Researcher: A helix methionine stands out beside a glycine-rich loop at this site on a bacterial DUF4440 domain-containing protein.

The target: MNDHPDLIDFEHRGWAALSSSPEQAKAFYSSILADDAQMLFPGEMRLVGKQEILEMMGGLPWQSFQISDVQQIALSDTGRVITYKVIAQRTGSDPYRALICSVYALRGGVWQLVVHQQTRA

The starting nanobody: QVQLVESGGGSVQAGGSLRLSCAASGKIDLRNLAGWFRQAPGKEREGVAALYDSIDMEYYADSVKGRFTVSLDNAKNTVYLQMNSLKPEDTALYYCAAADKARKGFLGPGKYDYWGQGTQVTVSA

Modeller: All structures and binding outcomes here are computational predictions, not measurements. Numbering runs sequentially along each chain, and residues are the nanobody's unless marked as the target's.

Researcher: The first step pairs Y52N and Y59F in CDR2. Tyr52 hydrogen-bonds to the backbone of target Pro42 and rests on target Met45; Tyr59 bonds to the backbone of target Met56 and lies against target Gly58 and Gly59. If built, would this variant bind better?

Modeller: Probably not; it is predicted to fall far short, with no reliable pose. Asparagine lacks tyrosine's reach and phenylalanine its hydroxyl, so either could be responsible.

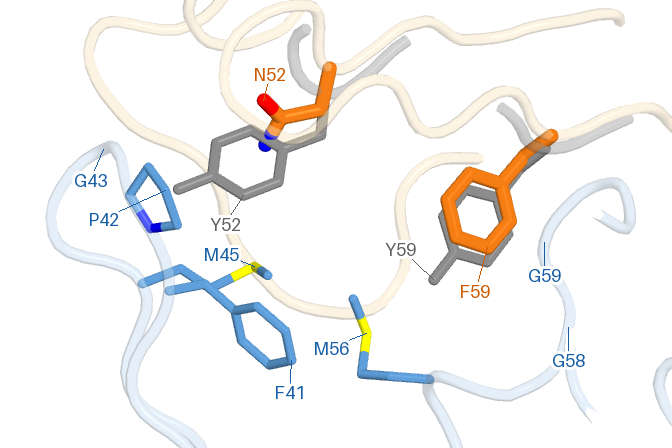
Y52N and Y59F near target Pro42, Met45 and Met56, with old side chains gray, new ones orange and target residues blue. In every panel, a dashed line is a polar contact in that particular model; the discussion ignores those that don't recur across predictions.

Researcher: How is binding affected by Y59W alone, replacing the ring that bonds to target Met56?

Modeller: Negatively, the prediction says. Tryptophan lies against target Met56, Gly58 and Gly59 but loses the hydrogen bond, which extra bulk apparently cannot repay.

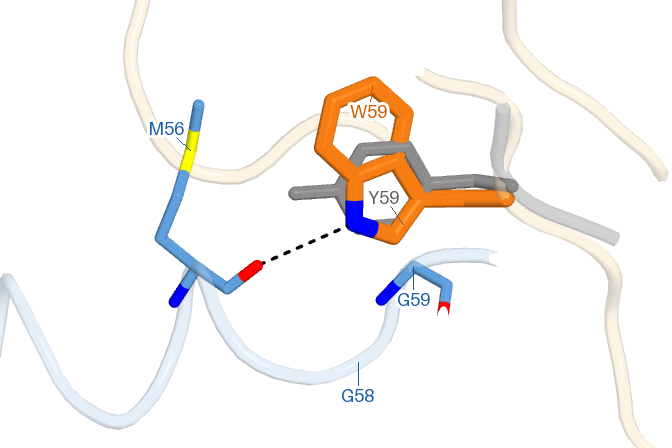
Y59W beside target Met56, Gly58 and Gly59.

Researcher: Would I regret ordering I55Q with E58I? Ile55 touches target Phe41, Pro42 and Tyr96. Glu58 leans on target Leu60, pairs backbones with it, and salt-bridges target Arg90.

Modeller: Probably; predicted binding gets much worse, and no dependable pose emerges. A polar amide may suit that hydrophobic patch poorly, but the mutations can't be separated.

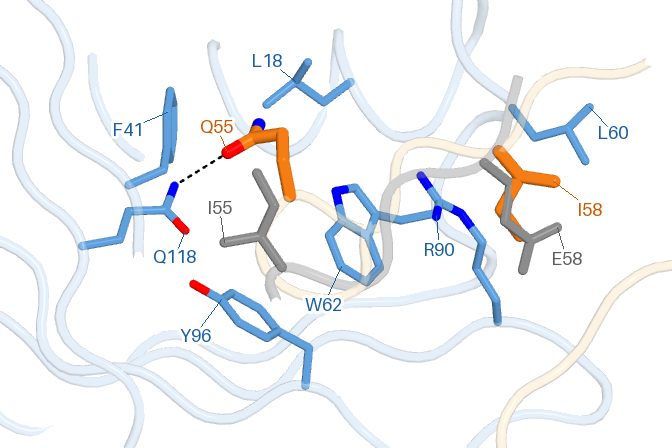
I55Q and E58I among target Phe41, Leu60, Arg90 and Tyr96.

Researcher: Is E58S with R103F an upgrade? Glu58 holds target Leu60 and Arg90, while Arg103, in CDR3, only grazes target Met45.

Modeller: No, a predicted downgrade. Ser58 keeps just the backbone bond, Asp56 takes over the salt bridge, and Phe103 finds no lasting partner. Serine may be too short to cover target Leu60.

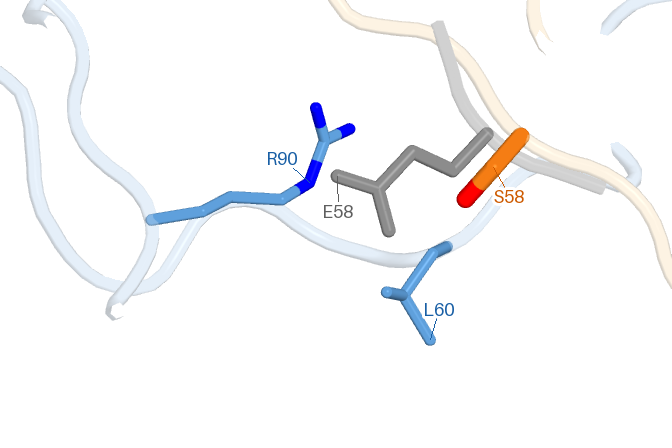
E58S beside target Leu60 and Arg90.

Researcher: Is binding lost with E58R and Y59D, changing the residues against target Leu60, Arg90 and the glycines?

Modeller: Yes, predicted binding declines sharply, leaving no trustworthy pose. Arginine could repel target Arg90, and aspartate offers the glycines no flat ring.

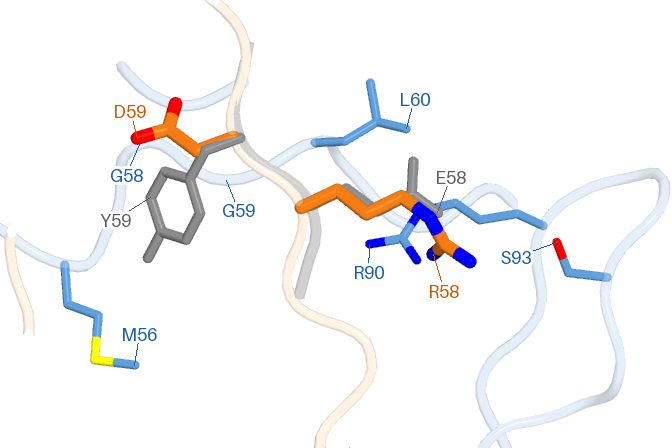
E58R and Y59D laid onto the earlier pose, near target Gly59, Leu60 and Arg90.

Researcher: Ser54 touches target Pro42 and bonds through its backbone to target Arg120; Met57 touches target Met56. Would S54A with M57F beat the starting design?

Modeller: Most likely, yes, by prediction, so this becomes the current lead. Ala54 keeps both interactions, Phe57 adds target Gly59, and Ile55 now reaches target Met56. Better hydrophobic packing is a plausible reason, though neither mutation is isolated.

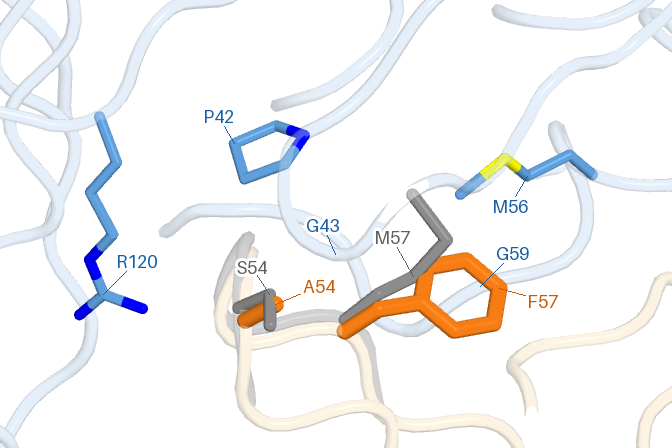
S54A and M57F with target Pro42, Met56, Gly59 and Arg120.

Researcher: What do Y52D and I55E do to binding? Tyr52 now bonds to the backbone of target Pro42 and Gly43, and Ile55 sits in the hydrophobic patch.

Modeller: They hurt it badly in the prediction, and the pose becomes uncertain. Burying carboxylates against nonpolar side chains and backbone carbonyls is probably costly.

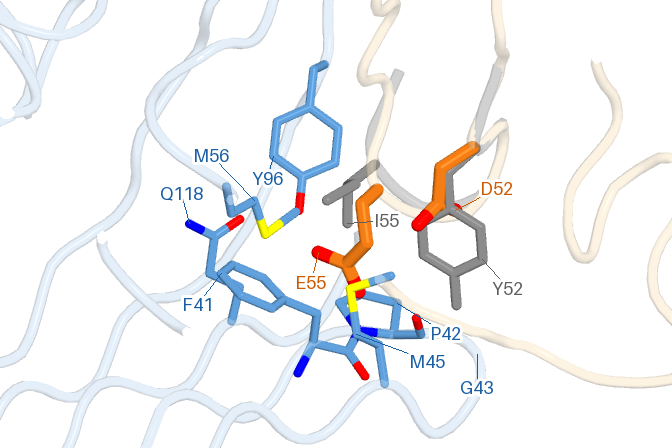
Y52D and I55E laid onto the earlier pose, near target Phe41, Pro42 and Met45.

Researcher: Would F57H with R103L be a regrettable order? Phe57 covers target Met56 and Gly59; Arg103 skims target Met45.

Modeller: Probably; computed binding is far worse. His57 retains only target Met56, and Leu103 remains marginal. A more polar ring may fit poorly, but the contacts hardly explain so large a drop.

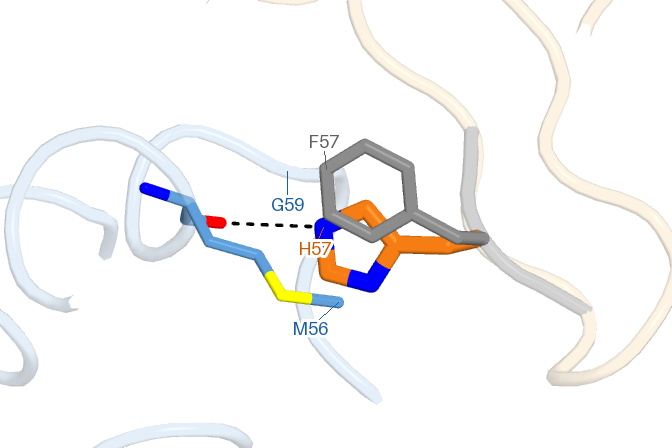
F57H next to target Met56 and Gly59.

Researcher: Is R103H with F106Y an upgrade in CDR3? Arg103 is peripheral, and Phe106 rests on target Met45 and Met56.

Modeller: More of a predicted sidegrade, so the current lead stays. His103 makes no stable contact and Tyr106 keeps only target Met56. Lys104's salt bridge to target Glu52 goes, as does some CDR2 packing, suggesting these contacts are dispensable here.

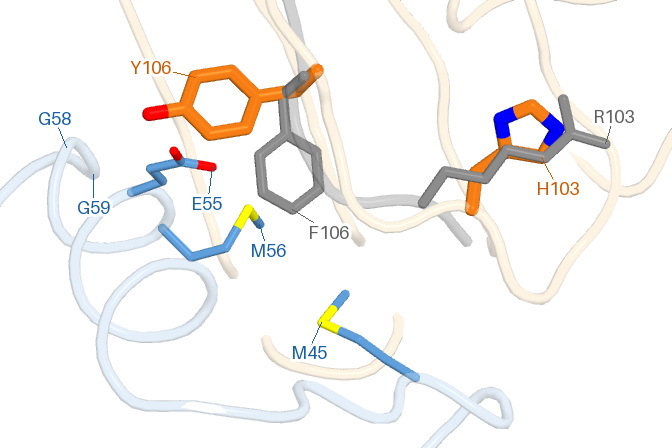
R103H and F106Y near target Met45 and Met56.

Researcher: Do Y52M and A54G cost binding? Both old residues engage target Pro42, Tyr52 by hydrogen bonding and Ala54 by packing.

Modeller: Yes, heavily, as modelled. Met52 touches target Met45 but makes no hydrogen bonds, and Gly54 keeps only its bond to target Arg120. Ile55 and Phe106 lose packing too, so releasing the proline's loop may loosen the wider interface.

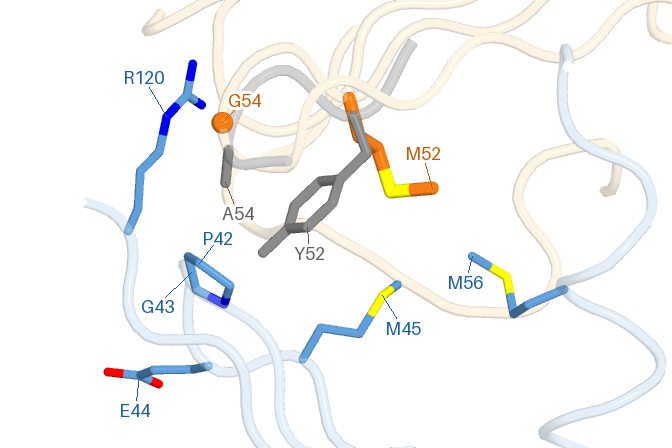
Y52M and A54G around target Pro42, Gly43, Met45 and Arg120.

Researcher: Asp56 lies against target Trp62 and Tyr96, bonds through its backbone to target Arg90, and salt-bridges target Arg120. Ala102, in CDR3, touches target Met45. Would D56G with A102P outdo the current lead?

Modeller: Probably not; it is expected to bind far worse. Gly56 only brushes target Trp62 and Arg90. Pro102 meets target Gly43 and Met45, and Lys101 gains a salt bridge to target Glu44, but CDR2 loses packing. I suspect those gains can't replace an acid near the arginines.

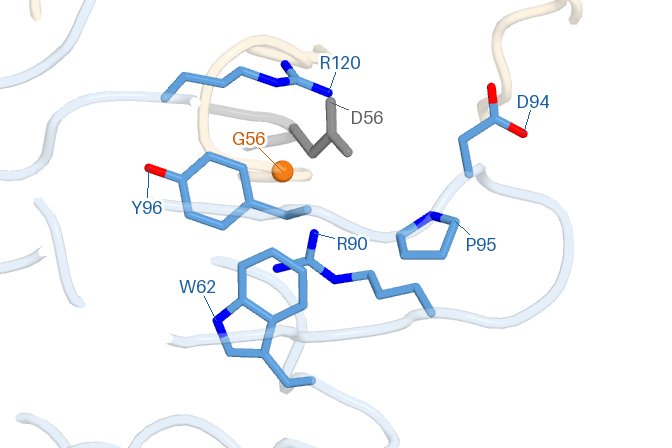
D56G among target Trp62, Arg90, Tyr96 and Arg120.

Researcher: How does binding respond to I55A? Ile55 contacts target Phe41, Pro42, Met56 and Tyr96.

Modeller: Positively, by prediction, and this is now the current lead. Ala55 touches the patch only lightly, but Phe57 trades target Gly59 for target Phe41 and Met45. Glu58 regains its salt bridge, while Ala102 loses packing. The smaller side chain seems to let the neighbouring ring settle in.

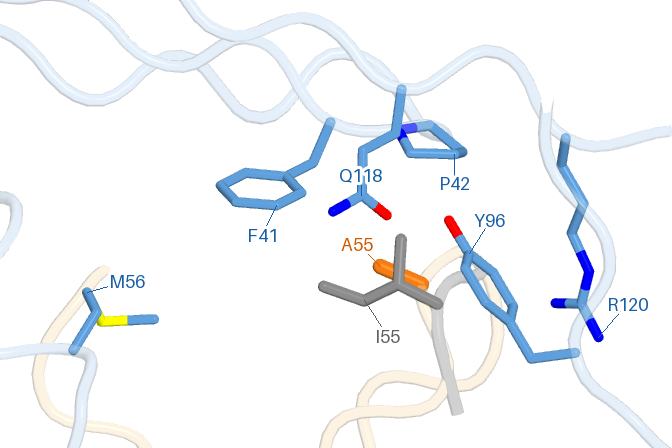
I55A facing target Phe41, Pro42, Met56 and Tyr96.

Researcher: Would I regret E58D with Y59V? Glu58 engages target Leu60 and Arg90; Tyr59 engages target Met56 and the glycines.

Modeller: Probably; predicted binding falls a long way. Asp58 still contacts both partners, though its side chain now makes the bond to target Leu60. Val59 has no consistent contact, making the missing ring the likelier cause.

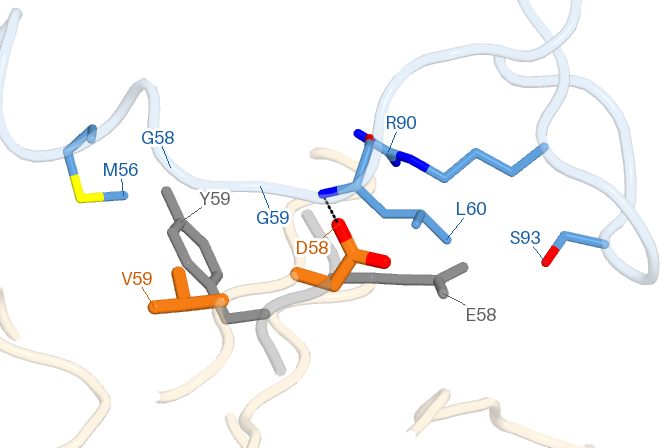
E58D and Y59V along target Met56, Gly59, Leu60 and Arg90.

Researcher: Is F57W with Y59W an upgrade? Phe57 sits on target Phe41, Met45 and Met56, and Tyr59 bonds to that last residue's backbone.

Modeller: No, they are predicted to be about even, and the current lead stands. Trp57 covers target Met56 and Gly59 and takes over the hydrogen bond; Trp59 touches only target Gly59, and Glu58's salt bridge disappears. The relocated bond may explain why Y59W is tolerated here.

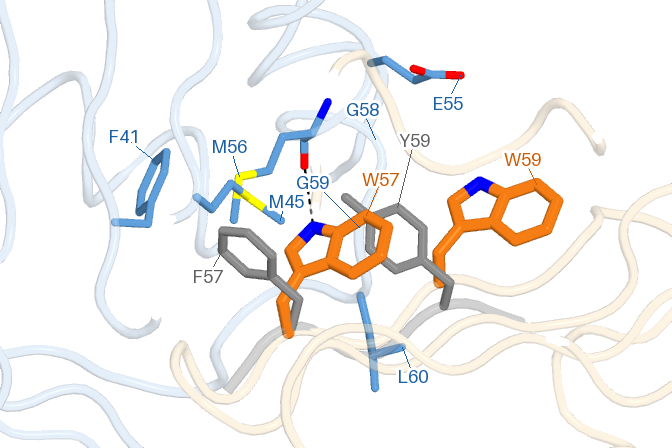
F57W and Y59W near target Phe41, Met45, Met56 and Gly59.

Researcher: Is binding lost with E58Q and A102P? Glu58 holds target Leu60 and Arg90, while Ala102 now hardly reaches target Met45.

Modeller: No, the prediction is a gain, and both mutations join the current lead. Gln58 keeps its backbone bond and packing with target Leu60, without the salt bridge. Pro102 meets target Glu44, Lys104 adds target Leu47, and Asp56 leaves target Tyr96. Charge at 58 thus looks unnecessary, and proline may steady CDR3, though the credit can't be divided.

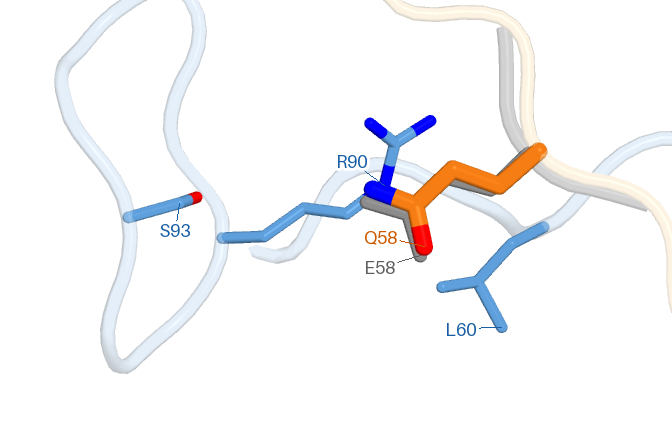
E58Q beside target Leu60 and Arg90.

Researcher: Would Y52N with K104E bind better than the current lead? Tyr52 bonds to target Pro42 and Gly43; Lys104 lies along target Leu47 and Met56 and salt-bridges target Glu52.

Modeller: Probably not; it is predicted to fall far behind, without a credible pose. Glutamate could repel target Glu52, but every variant lacking Tyr52 has fared badly, so charge reversal needn't be the cause.

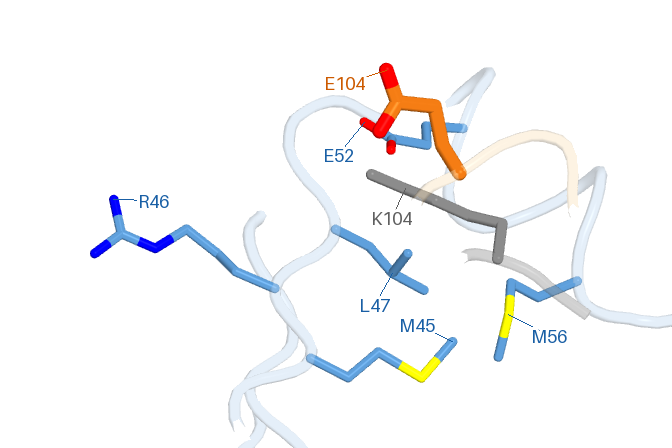
K104E near target Leu47, Glu52 and Met56.

Researcher: How is binding affected by A54G with F57V? Ala54 touches target Pro42, and Phe57 spans target Phe41 and both methionines.

Modeller: Negatively, as computed. Gly54 keeps its backbone bond but leaves the proline, and Val57 reaches only target Met56. Both probably remove useful hydrophobic surface.

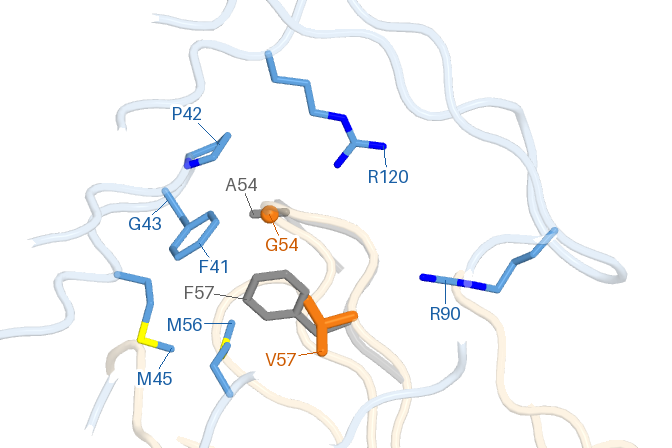
A54G and F57V with target Phe41, Pro42, Met45 and Met56.

Researcher: Which design comes out best overall?

Modeller: The one carrying S54A, I55A, M57F, E58Q and A102P, predicted to bind far better than the start, with a confidently modelled interface.

Its sequence: QVQLVESGGGSVQAGGSLRLSCAASGKIDLRNLAGWFRQAPGKEREGVAALYDAADFQYYADSVKGRFTVSLDNAKNTVYLQMNSLKPEDTALYYCAAADKPRKGFLGPGKYDYWGQGTQVTVSA

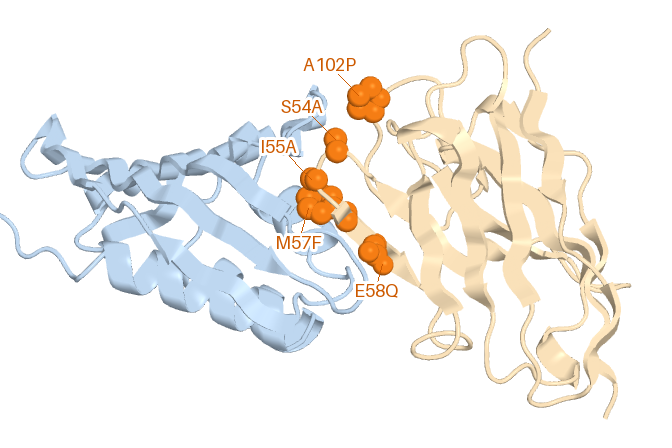
The final complex, target pale blue and nanobody pale orange, with side chains that differ from the start as orange spheres.

Researcher: So what does this target want from a binder?

Modeller: The predictions favor an interface carried by CDR2. Tyr52 and Tyr59 combine ring packing with hydrogen bonds to the target's backbone. Alanines suit 54 and 55, beside a large aromatic at 57 covering target Phe41, Met45 and Met56. Asp56 pairs with a target arginine, and 58 seems to need enough length to lie on target Leu60, as glutamine does. Backbone bonds from Asp53 and Ala54 hold target Arg120. In CDR3, Pro102 meets target Glu44 and Lys104 pairs with target Glu52.

They disfavor non-aromatic replacements for either tyrosine, glycine at 54 or 56, polar side chains at 55, histidine or valine at 57, and like charges facing target Arg90 or Glu52. Those warnings come from paired mutations, so blame at any single position remains an inference.